The target is a fasciclin domain protein from Euryarchaeota, possibly one domain of a longer chain.

Target sequence: MKNIIETILDMGNFNTFVEAVKIASLKDFLTSTGPLTVFVPQDSAFASIDEEELNSLLKNNAKLEETLKFHIVSGKYTISDLIKIAEMKKEEKNKLTTLNGKEVALSPTILCFCANDLETVKLENSTVLMPDISCSNGILHVMDKVLIPK

The starting binder is a helical miniprotein of 92 residues: SPISFEQFLYFLAVVASLSPEQGRQLLKTFFNYAGFSEEDRDVMLEGYDLLAEKGLSKEEWKRVFKRLEEEFKREGFSPELFKRVVVEAVNQ

Predicted structure:
């Protein structure tokens, strides 16, 4: 079974995320024993960031590292685990602490209702599109937007 | 194919809720993850492109998903079967 980095390279369409990981020197961490949960924005997700802001972010290694760590949680969280957390009634209970020490808020949402309503989760304003990608050192979830810490 | 038709239909439903550009990109990512050949990926993306271009209503999508599920259960999952069902659906 491939680790997180090998998996995103094999899947393709994560070129901006991979470049960011290299710039921030997080490749070795993302190949560590884990377990890790990584919320990976696909290339189109970076359209949510204006071009000037994205370029500035990619040139600031410290801020880029903080932003990338906001996409990483220690432990293994399946989509079922995330939905349970997102459905908690108390506001402070529907959050995960990310690797940069900041919390991300989870809320339940519904994608597509063509055949059936598809339950998924939002992290802030970003939606999990392709969940539960198993890796040797954790689990990946593909996101529609980039998570930006405040 | 390393995936079930249920998994394929799940991801097709996800991409149906997105813009055509975002949906196509996610579907390509899914096909690479699933390990389809380049030829099979091209066939399946052509089928998706026909659906996206047609601009189906919710009711039309429900009928397409039901038809796909029936055919895949009967004949097994294949890219050619997917495209064939889609071509029939968009020509009605």
């Amino acid at each position: 079974m491939k680790n997180i980095i090998e998996t995103i390279l094999d899947m393709g369409n994560f070129n901006t995320f991979v470049e960011a990981v290299k710039i921030a020197s997080l490749k070795d961490f993302l190949t560590s024993t884990g377990p890790l949960t990584v919320f990976v924005p696909q290339d189109s997700a970076f359209a949510s960031i204006d071009e000037e802001e994205l370029n500035s972010l990619l040139k600031n290694n410290a801020k880029l590292e903080e932003t990338l760590k906001f996409h990483i949680v220690s432990g293994k969280y399946t989509i079922s685990d995330l939905i349970k957390i997102a459905e908690m009634k108390k506001e402070e209970k529907n959050k995960l602490t990310t690797l940069n020490g900041k919390e991300v808020a989870l809320s339940p949402t519904i994608l597509c209702f063509c055949a059936n309503d598809l339950e998924t989760v939002k992290l802030e304003n970003s939606t999990v599109l392709m969940p539960d990608i198993s890796c040797s050192n954790g689990i990946l979830h593909v996101m529609d937007k980039v998570l930006i810490p405040k | 194919s390393p995936i079930s038709f249920e998994q394929f239909l799940y991801f097709l439903a996800v991409v149906a809720s997105l813009s055509p550009e975002q949906g196509r990109q996610l579907l390509k990512t899914f096909f690479n993850y699933a390990g389809f050949s380049e030829e099979d990926r091209d066939v399946m993306l052509e089928g998706y492109d026909l659906l996206a271009e047609k601009g189906l209503s919710k009711e039309e999508w429900k009928r397409v998903f039901k038809r796909l599920e029936e055919e895949f259960k009967r004949e097994g999952f294949s890219p050619e079967l997917f495209k064939r069902v889609v071509v029939e659906a968009v020509n009605q």

The site on the target combines hydrophobic side chains, including M11, F113, L118, L129 and M130, with a polar patch around N13, Q42, D43 and S44. The binder meets it with helices 1, 2 and 4. Every structure and binding outcome here is computed, with nothing measured. Each design makes substitutions in the incumbent, the best binder so far.

## Design 1: Q22K/N32F/K62R

In the binder, Q22 grazes the polar patch, N32 hydrogen-bonds to the backbone of target M11, and K62 rests on target C114. Does Q22K/N32F/K62R bind more tightly than the incumbent?

Prediction: No, far less tightly. No reliable bound arrangement emerges. Phenylalanine cannot make asparagine's side-chain hydrogen bond, but any of the three changes could be responsible.

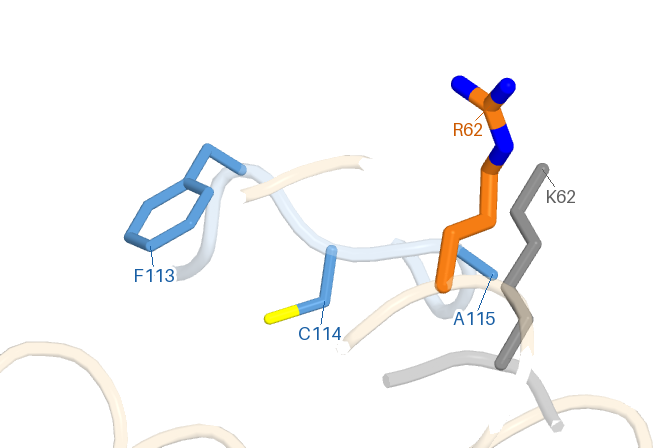
K62R beside target F113, C114 and A115, with the old side chain gray, the new one orange and target residues blue. The close-ups each come from a single predicted structure, whose polar contacts are dashed; the description keeps to bonds found in a majority of the models.

## Design 2: Y10L/L18V

Y10, on binder helix 1, lies against target L118, while L18, in the following loop, meets target L129. Is Y10L/L18V better, worse or the same for binding?

Prediction: Worse. The binder cannot be placed with confidence, so poorer reach by the smaller side chains is only a guess.

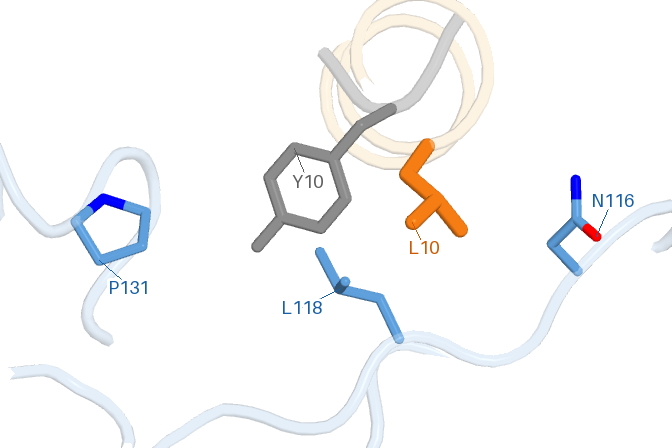
Y10L with target N116, L118 and P131.

## Design 3: A13K/Y33D

Binder A13 touches target C112, and Y33, on helix 2, covers target M11, M130 and I133. Does A13K/Y33D tighten binding?

Prediction: No; binding is far weaker. The placement is uncertain, but trading an aromatic ring for a charge beside three hydrophobic residues is plausibly costly. The lysine may also contribute.

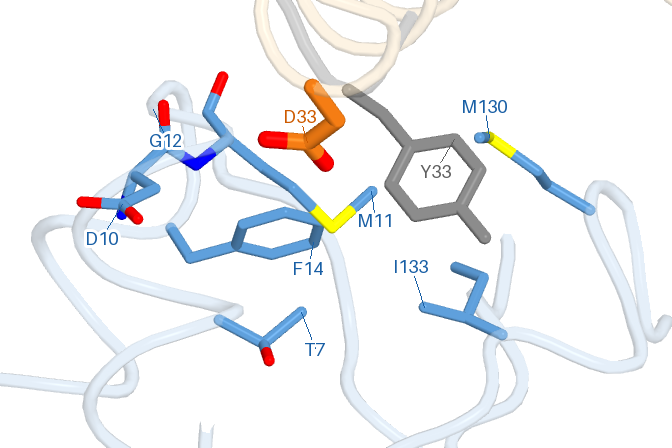
Y33D, laid onto the incumbent's pose, near target M11, M130 and I133.

## Design 4: Y10R/L18Y/F30L

Binder Y10, L18 and F30 contact target L118, L129 and M130, respectively. Could Y10R/L18Y/F30L boost binding?

Prediction: No, it likely stays level. R10 keeps target L118 and hydrogen-bonds to the backbone of target E119. Y18 still meets target L129, while L30 only brushes target M130. Gains and losses may cancel, and the incumbent stays.

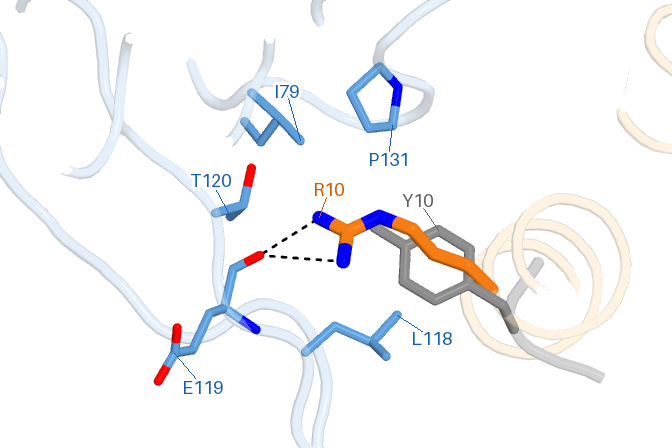
Y10R with target L118, E119 and P131.

## Design 5: Y10K/Q25D/E59K

Binder Y10 leans on target L118; Q25, on helix 2, hydrogen-bonds with target N13 and S44; E59, on helix 4, has no lasting contact. Suppose we swap in Y10K/Q25D/E59K: is that an upgrade?

Prediction: Yes, a large upgrade, and this becomes the incumbent. D25 hydrogen-bonds to the backbone of target D43 and S44 and to the S44 side chain. K10 hardly reaches target L118, and K59 stays unengaged. A carboxylate suits backbone amides and a hydroxyl, making D25 the likeliest contributor, though it is not tested alone.

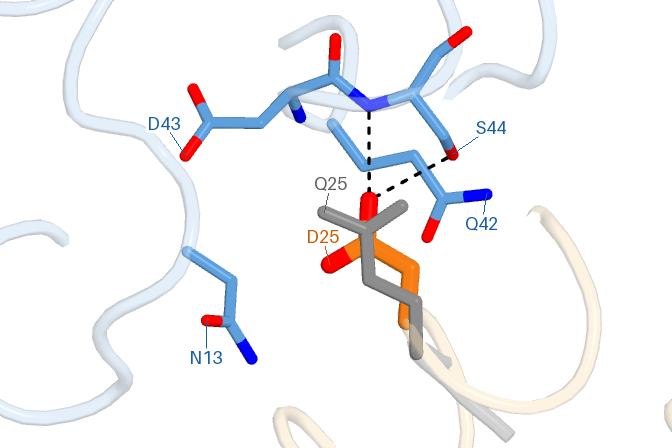
Q25D with target N13, Q42, D43 and S44.

## Design 6: V14L/Q22L/F30I

Binder V14 now touches target L118, Q22 hydrogen-bonds with target Q42 and D144, and F30 lies on target M130. Would V14L/Q22L/F30I bind less well than the incumbent?

Prediction: Yes, far less well. There is no dependable complex to inspect. Leucine at 22 may suit its polar surroundings poorly, or the other reshaped side chains may fit badly.

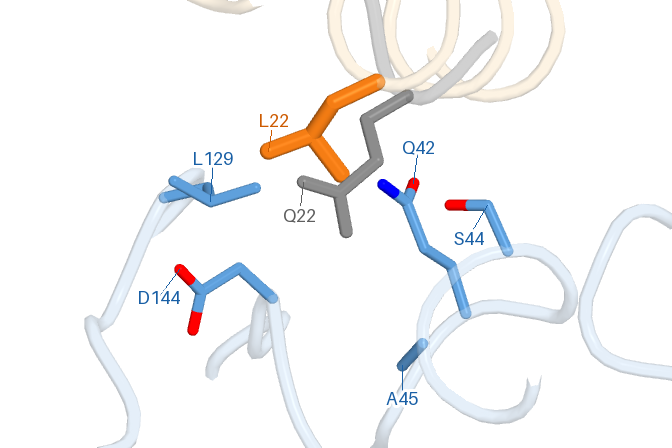
Q22L with target Q42, S44 and D144.

## Design 7: V14I/T29I

Binder V14 meets target L118, and T29, on helix 2, sits against target M11 and F14. Does V14I/T29I bind more tightly than the incumbent?

Prediction: Yes, more tightly, and both substitutions carry forward. I14 keeps target L118, while I29 contacts target N13, F14 and V142. Hydrogen bonds appear from binder D25 to target N13 and from binder N32 to the target D10 backbone. Slightly larger nonpolar side chains probably fill the interface better, though their shares cannot be separated.

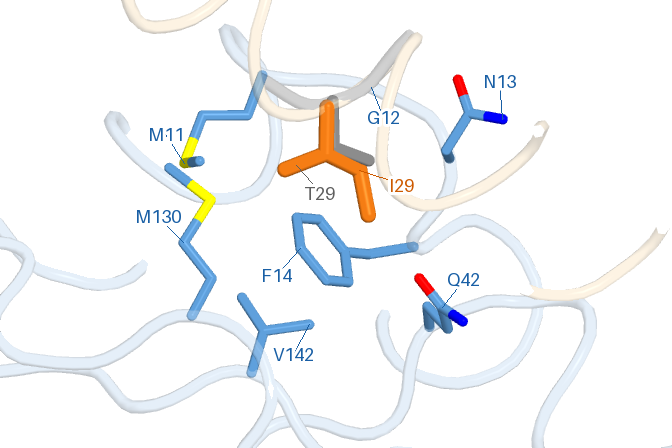
T29I with target M11, N13, F14 and V142.

## Design 8: F11Y/V15A/E69R

In the incumbent, F11 and V15 on helix 1 and E69 on helix 4 make no persistent target contact. Is F11Y/V15A/E69R better, worse or the same?

Prediction: Better, giving a new incumbent. Y11 settles against target M130, R69 hydrogen-bonds to target N116, and A15 remains out of contact. Either new interaction could explain the gain; arginine offers reach and hydrogen-bond donors that glutamate lacks.

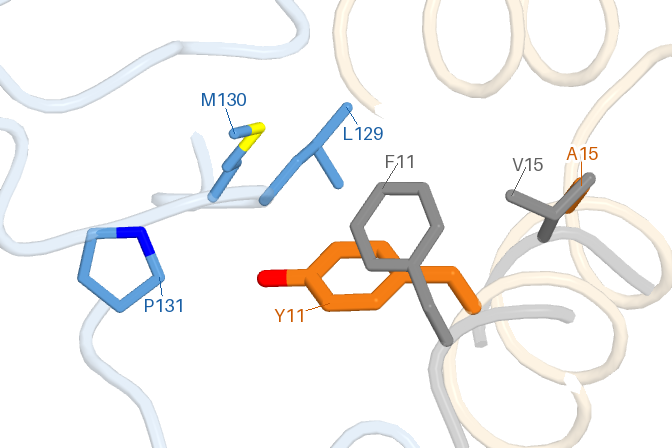
F11Y and V15A with target L129, M130 and P131.

## Design 9: L26Y/F30L

Binder L26 touches target L129 and hydrogen-bonds through its backbone to target Q42; F30 contacts target M130. Does L26Y/F30L hold the target more tightly?

Prediction: No; binding is weaker. Both positions keep their partners, but binder Y11 loses target M130 and binder N32 stops resting on target M11. The bulkier tyrosine may disturb nearby packing.

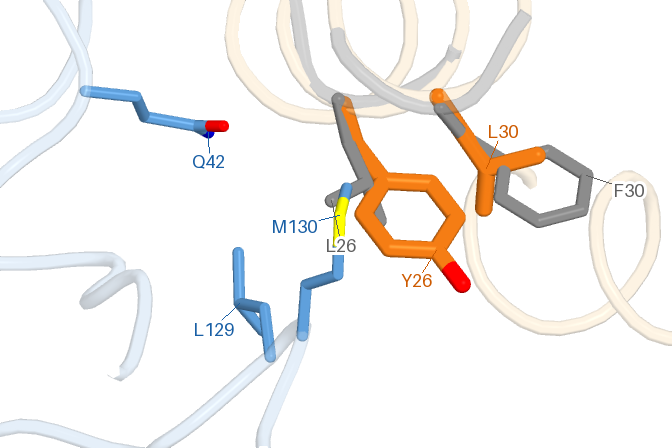
L26Y and F30L with target Q42, L129 and M130.

## Design 10: A16L/L26N

Binder A16, on helix 1, sits against target F113, and L26 against target L129. Could A16L/L26N strengthen binding?

Prediction: No, it likely reduces binding sharply. Both contacts persist, and N26 hydrogen-bonds to target Q42, while target C114 trades binder K62 for W61. The contacts hardly explain so large a drop; crowding at 16 or polarity at 26 might.

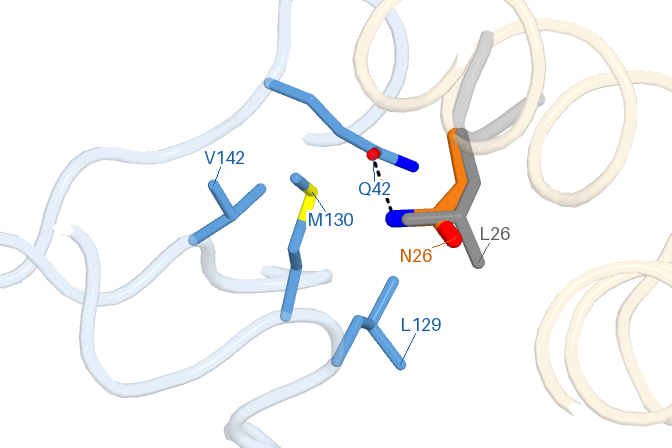
L26N with target Q42, L129 and M130.

## Design 11: A16L/D25S

Binder A16 touches target F113, while D25 hydrogen-bonds to target N13, D43 and S44. Would swapping in A16L/D25S be an upgrade?

Prediction: No, a large downgrade. L16 retains target F113. S25 bonds to target N13 and Q42 but gives up D43 and S44. That loss plausibly matters, although A16L, shared with the previous design, is also suspect.

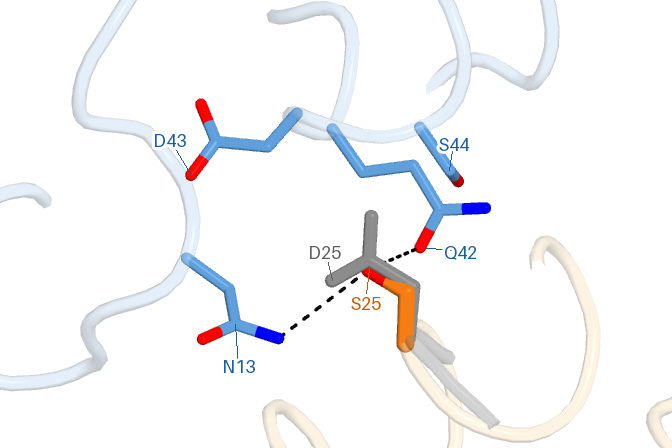
D25S with target N13, Q42, D43 and S44.

## Design 12: A13H/F30L

Binder A13 now rests on target N116, and F30 on target M130. Would A13H/F30L bind less well?

Prediction: No, about as well, so the incumbent stays. H13 adds a hydrogen bond to target N116. Target M130 keeps contact with binder L30 and gains L26 and I29, but loses Y33, suggesting that packing is merely redistributed.

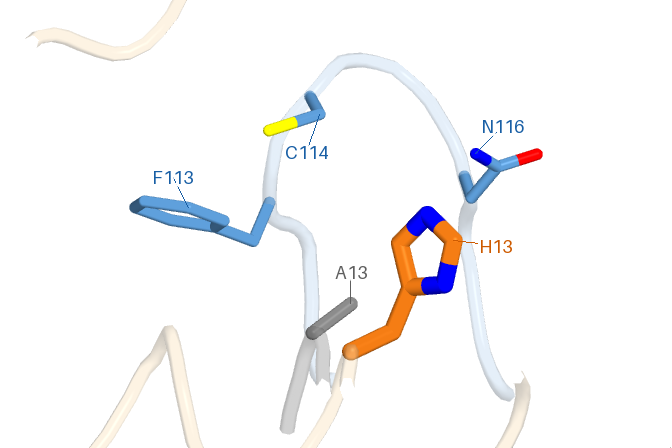
A13H with target F113, C114 and N116.

## Design 13: I14F/K58R/F65N

Binder I14 meets target L118. On helix 4, K58 touches target F113, and F65 covers target F113 and C114. Does I14F/K58R/F65N bind more tightly?

Prediction: No, less tightly. Binder F14 spreads across target N116, D117 and L118, and R58 keeps its partner, but N65 only skims target N116. Losing the ring at 65 may be the cost, or extra bulk at 14 may shift the fit.

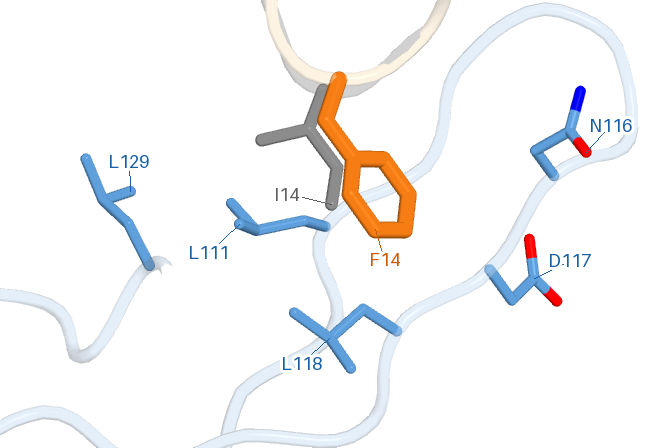
I14F with target N116, D117 and L118.

## Design 14: S17T/K28Q/F30L

Binder S17, K28 and F30 touch target F113, N13 and M130, respectively. Is S17T/K28Q/F30L better, worse or the same?

Prediction: About the same, and it is not kept. All three partners remain, and Q28 adds a hydrogen bond to target N13. Such a bond may gain little when it replaces bonds to water.

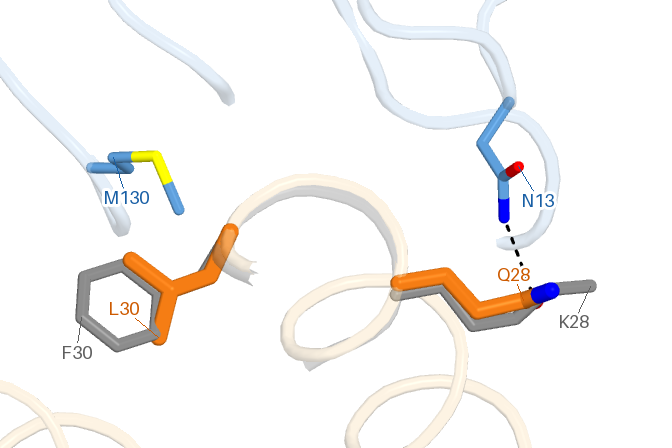
K28Q and F30L with target N13 and M130.

## Design 15: S17W/Q22S/K28H

Binder S17 contacts target F113, Q22 hydrogen-bonds with target Q42, S44 and D144, and K28 meets target N13. Does S17W/Q22S/K28H tighten binding?

Prediction: No, binding is essentially unchanged, and the incumbent stands. W17 reaches target L111 as well as F113, H28 hydrogen-bonds to target N13, and S22 keeps only its backbone bond to target Q42. Either the glutamine's side-chain bonds are dispensable or the gains offset them.

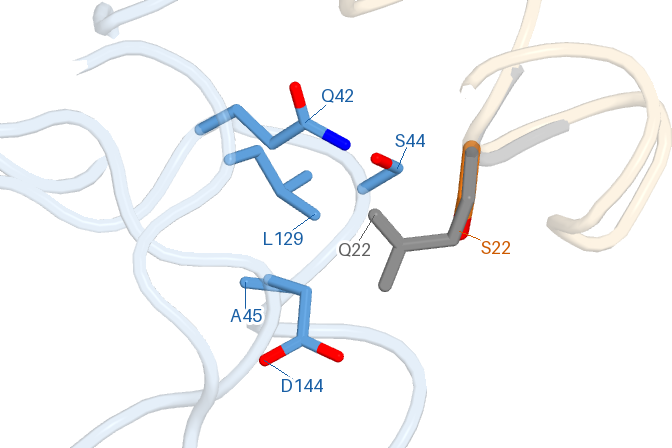
Q22S with target Q42, S44 and D144.

## Design 16: A16E/K28L/F30V

Binder A16 lies against target F113, K28 against target N13, and F30 against target M130. Could A16E/K28L/F30V boost binding?

Prediction: No, it likely reduces binding. L28 and V30 keep their partners, but target F113 loses both binder position 16 and W61. Glutamate probably suits that aromatic neighbor poorly, though the other substitutions may share the blame.

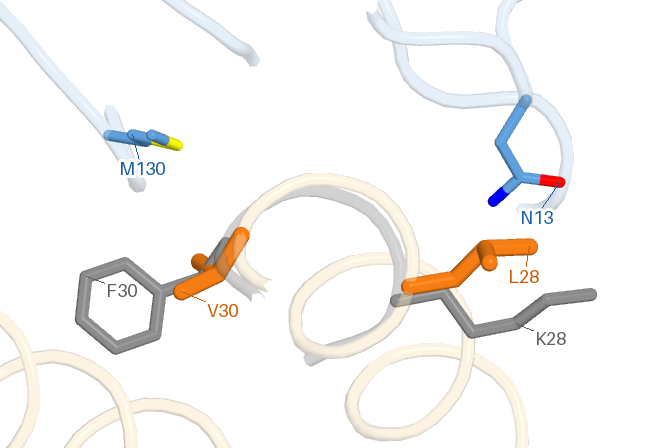
K28L and F30V with target N13 and M130.

## What the target wants

The best binder overall is design 8, which carries Y10K/F11Y/V14I/V15A/Q25D/T29I/E59K/E69R. It is predicted to bind far better than the start, with a confidently modelled interface.

Final sequence: SPISFEQFLKYLAIAASLSPEQGRDLLKIFFNYAGFSEEDRDVMLEGYDLLAEKGLSKKEWKRVFKRLREEFKREGFSPELFKRVVVEAVNQ

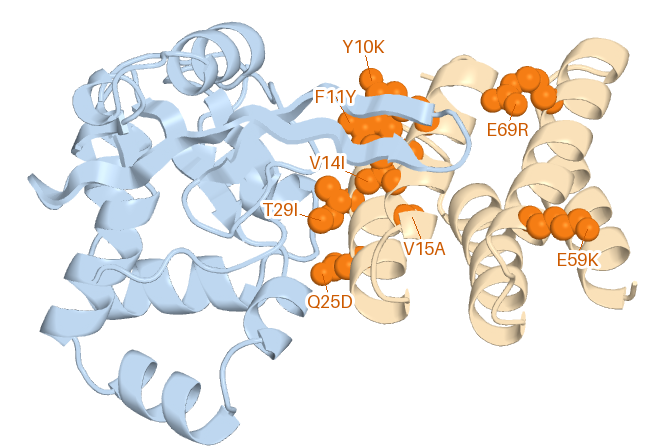
The final complex, with the target pale blue, the binder pale orange and side chains that differ from the start as orange spheres.

On binder helix 2, the predictions favor aspartate at 25, hydrogen-bonding to target N13, D43 and S44. Beside it they favor hydrophobic packing: leucine at 26 on target L129, isoleucine at 29 on target F14, and tyrosine at 33 over target M11, M130 and I133, with asparagine at 32 bonding to the target backbone. On helix 1, they favor tyrosine at 11 for target M130, isoleucine at 14 for target L118, and a small alanine at 16 for target F113. On helix 4, they favor phenylalanine at 65 over target F113 and C114, and arginine at 69 reaching target N116.

Binder positions 17 and 28 appear tolerant, and 30 accepts leucine, but added hydrogen bonds alone do not ensure a predicted gain. The predictions argue against bulk or charge at 16, lysine or leucine at 22, serine at 25, tyrosine or asparagine at 26, and small polar replacements for the rings at 33 and 65. Because the substitutions come in groups, each of these preferences remains an inference.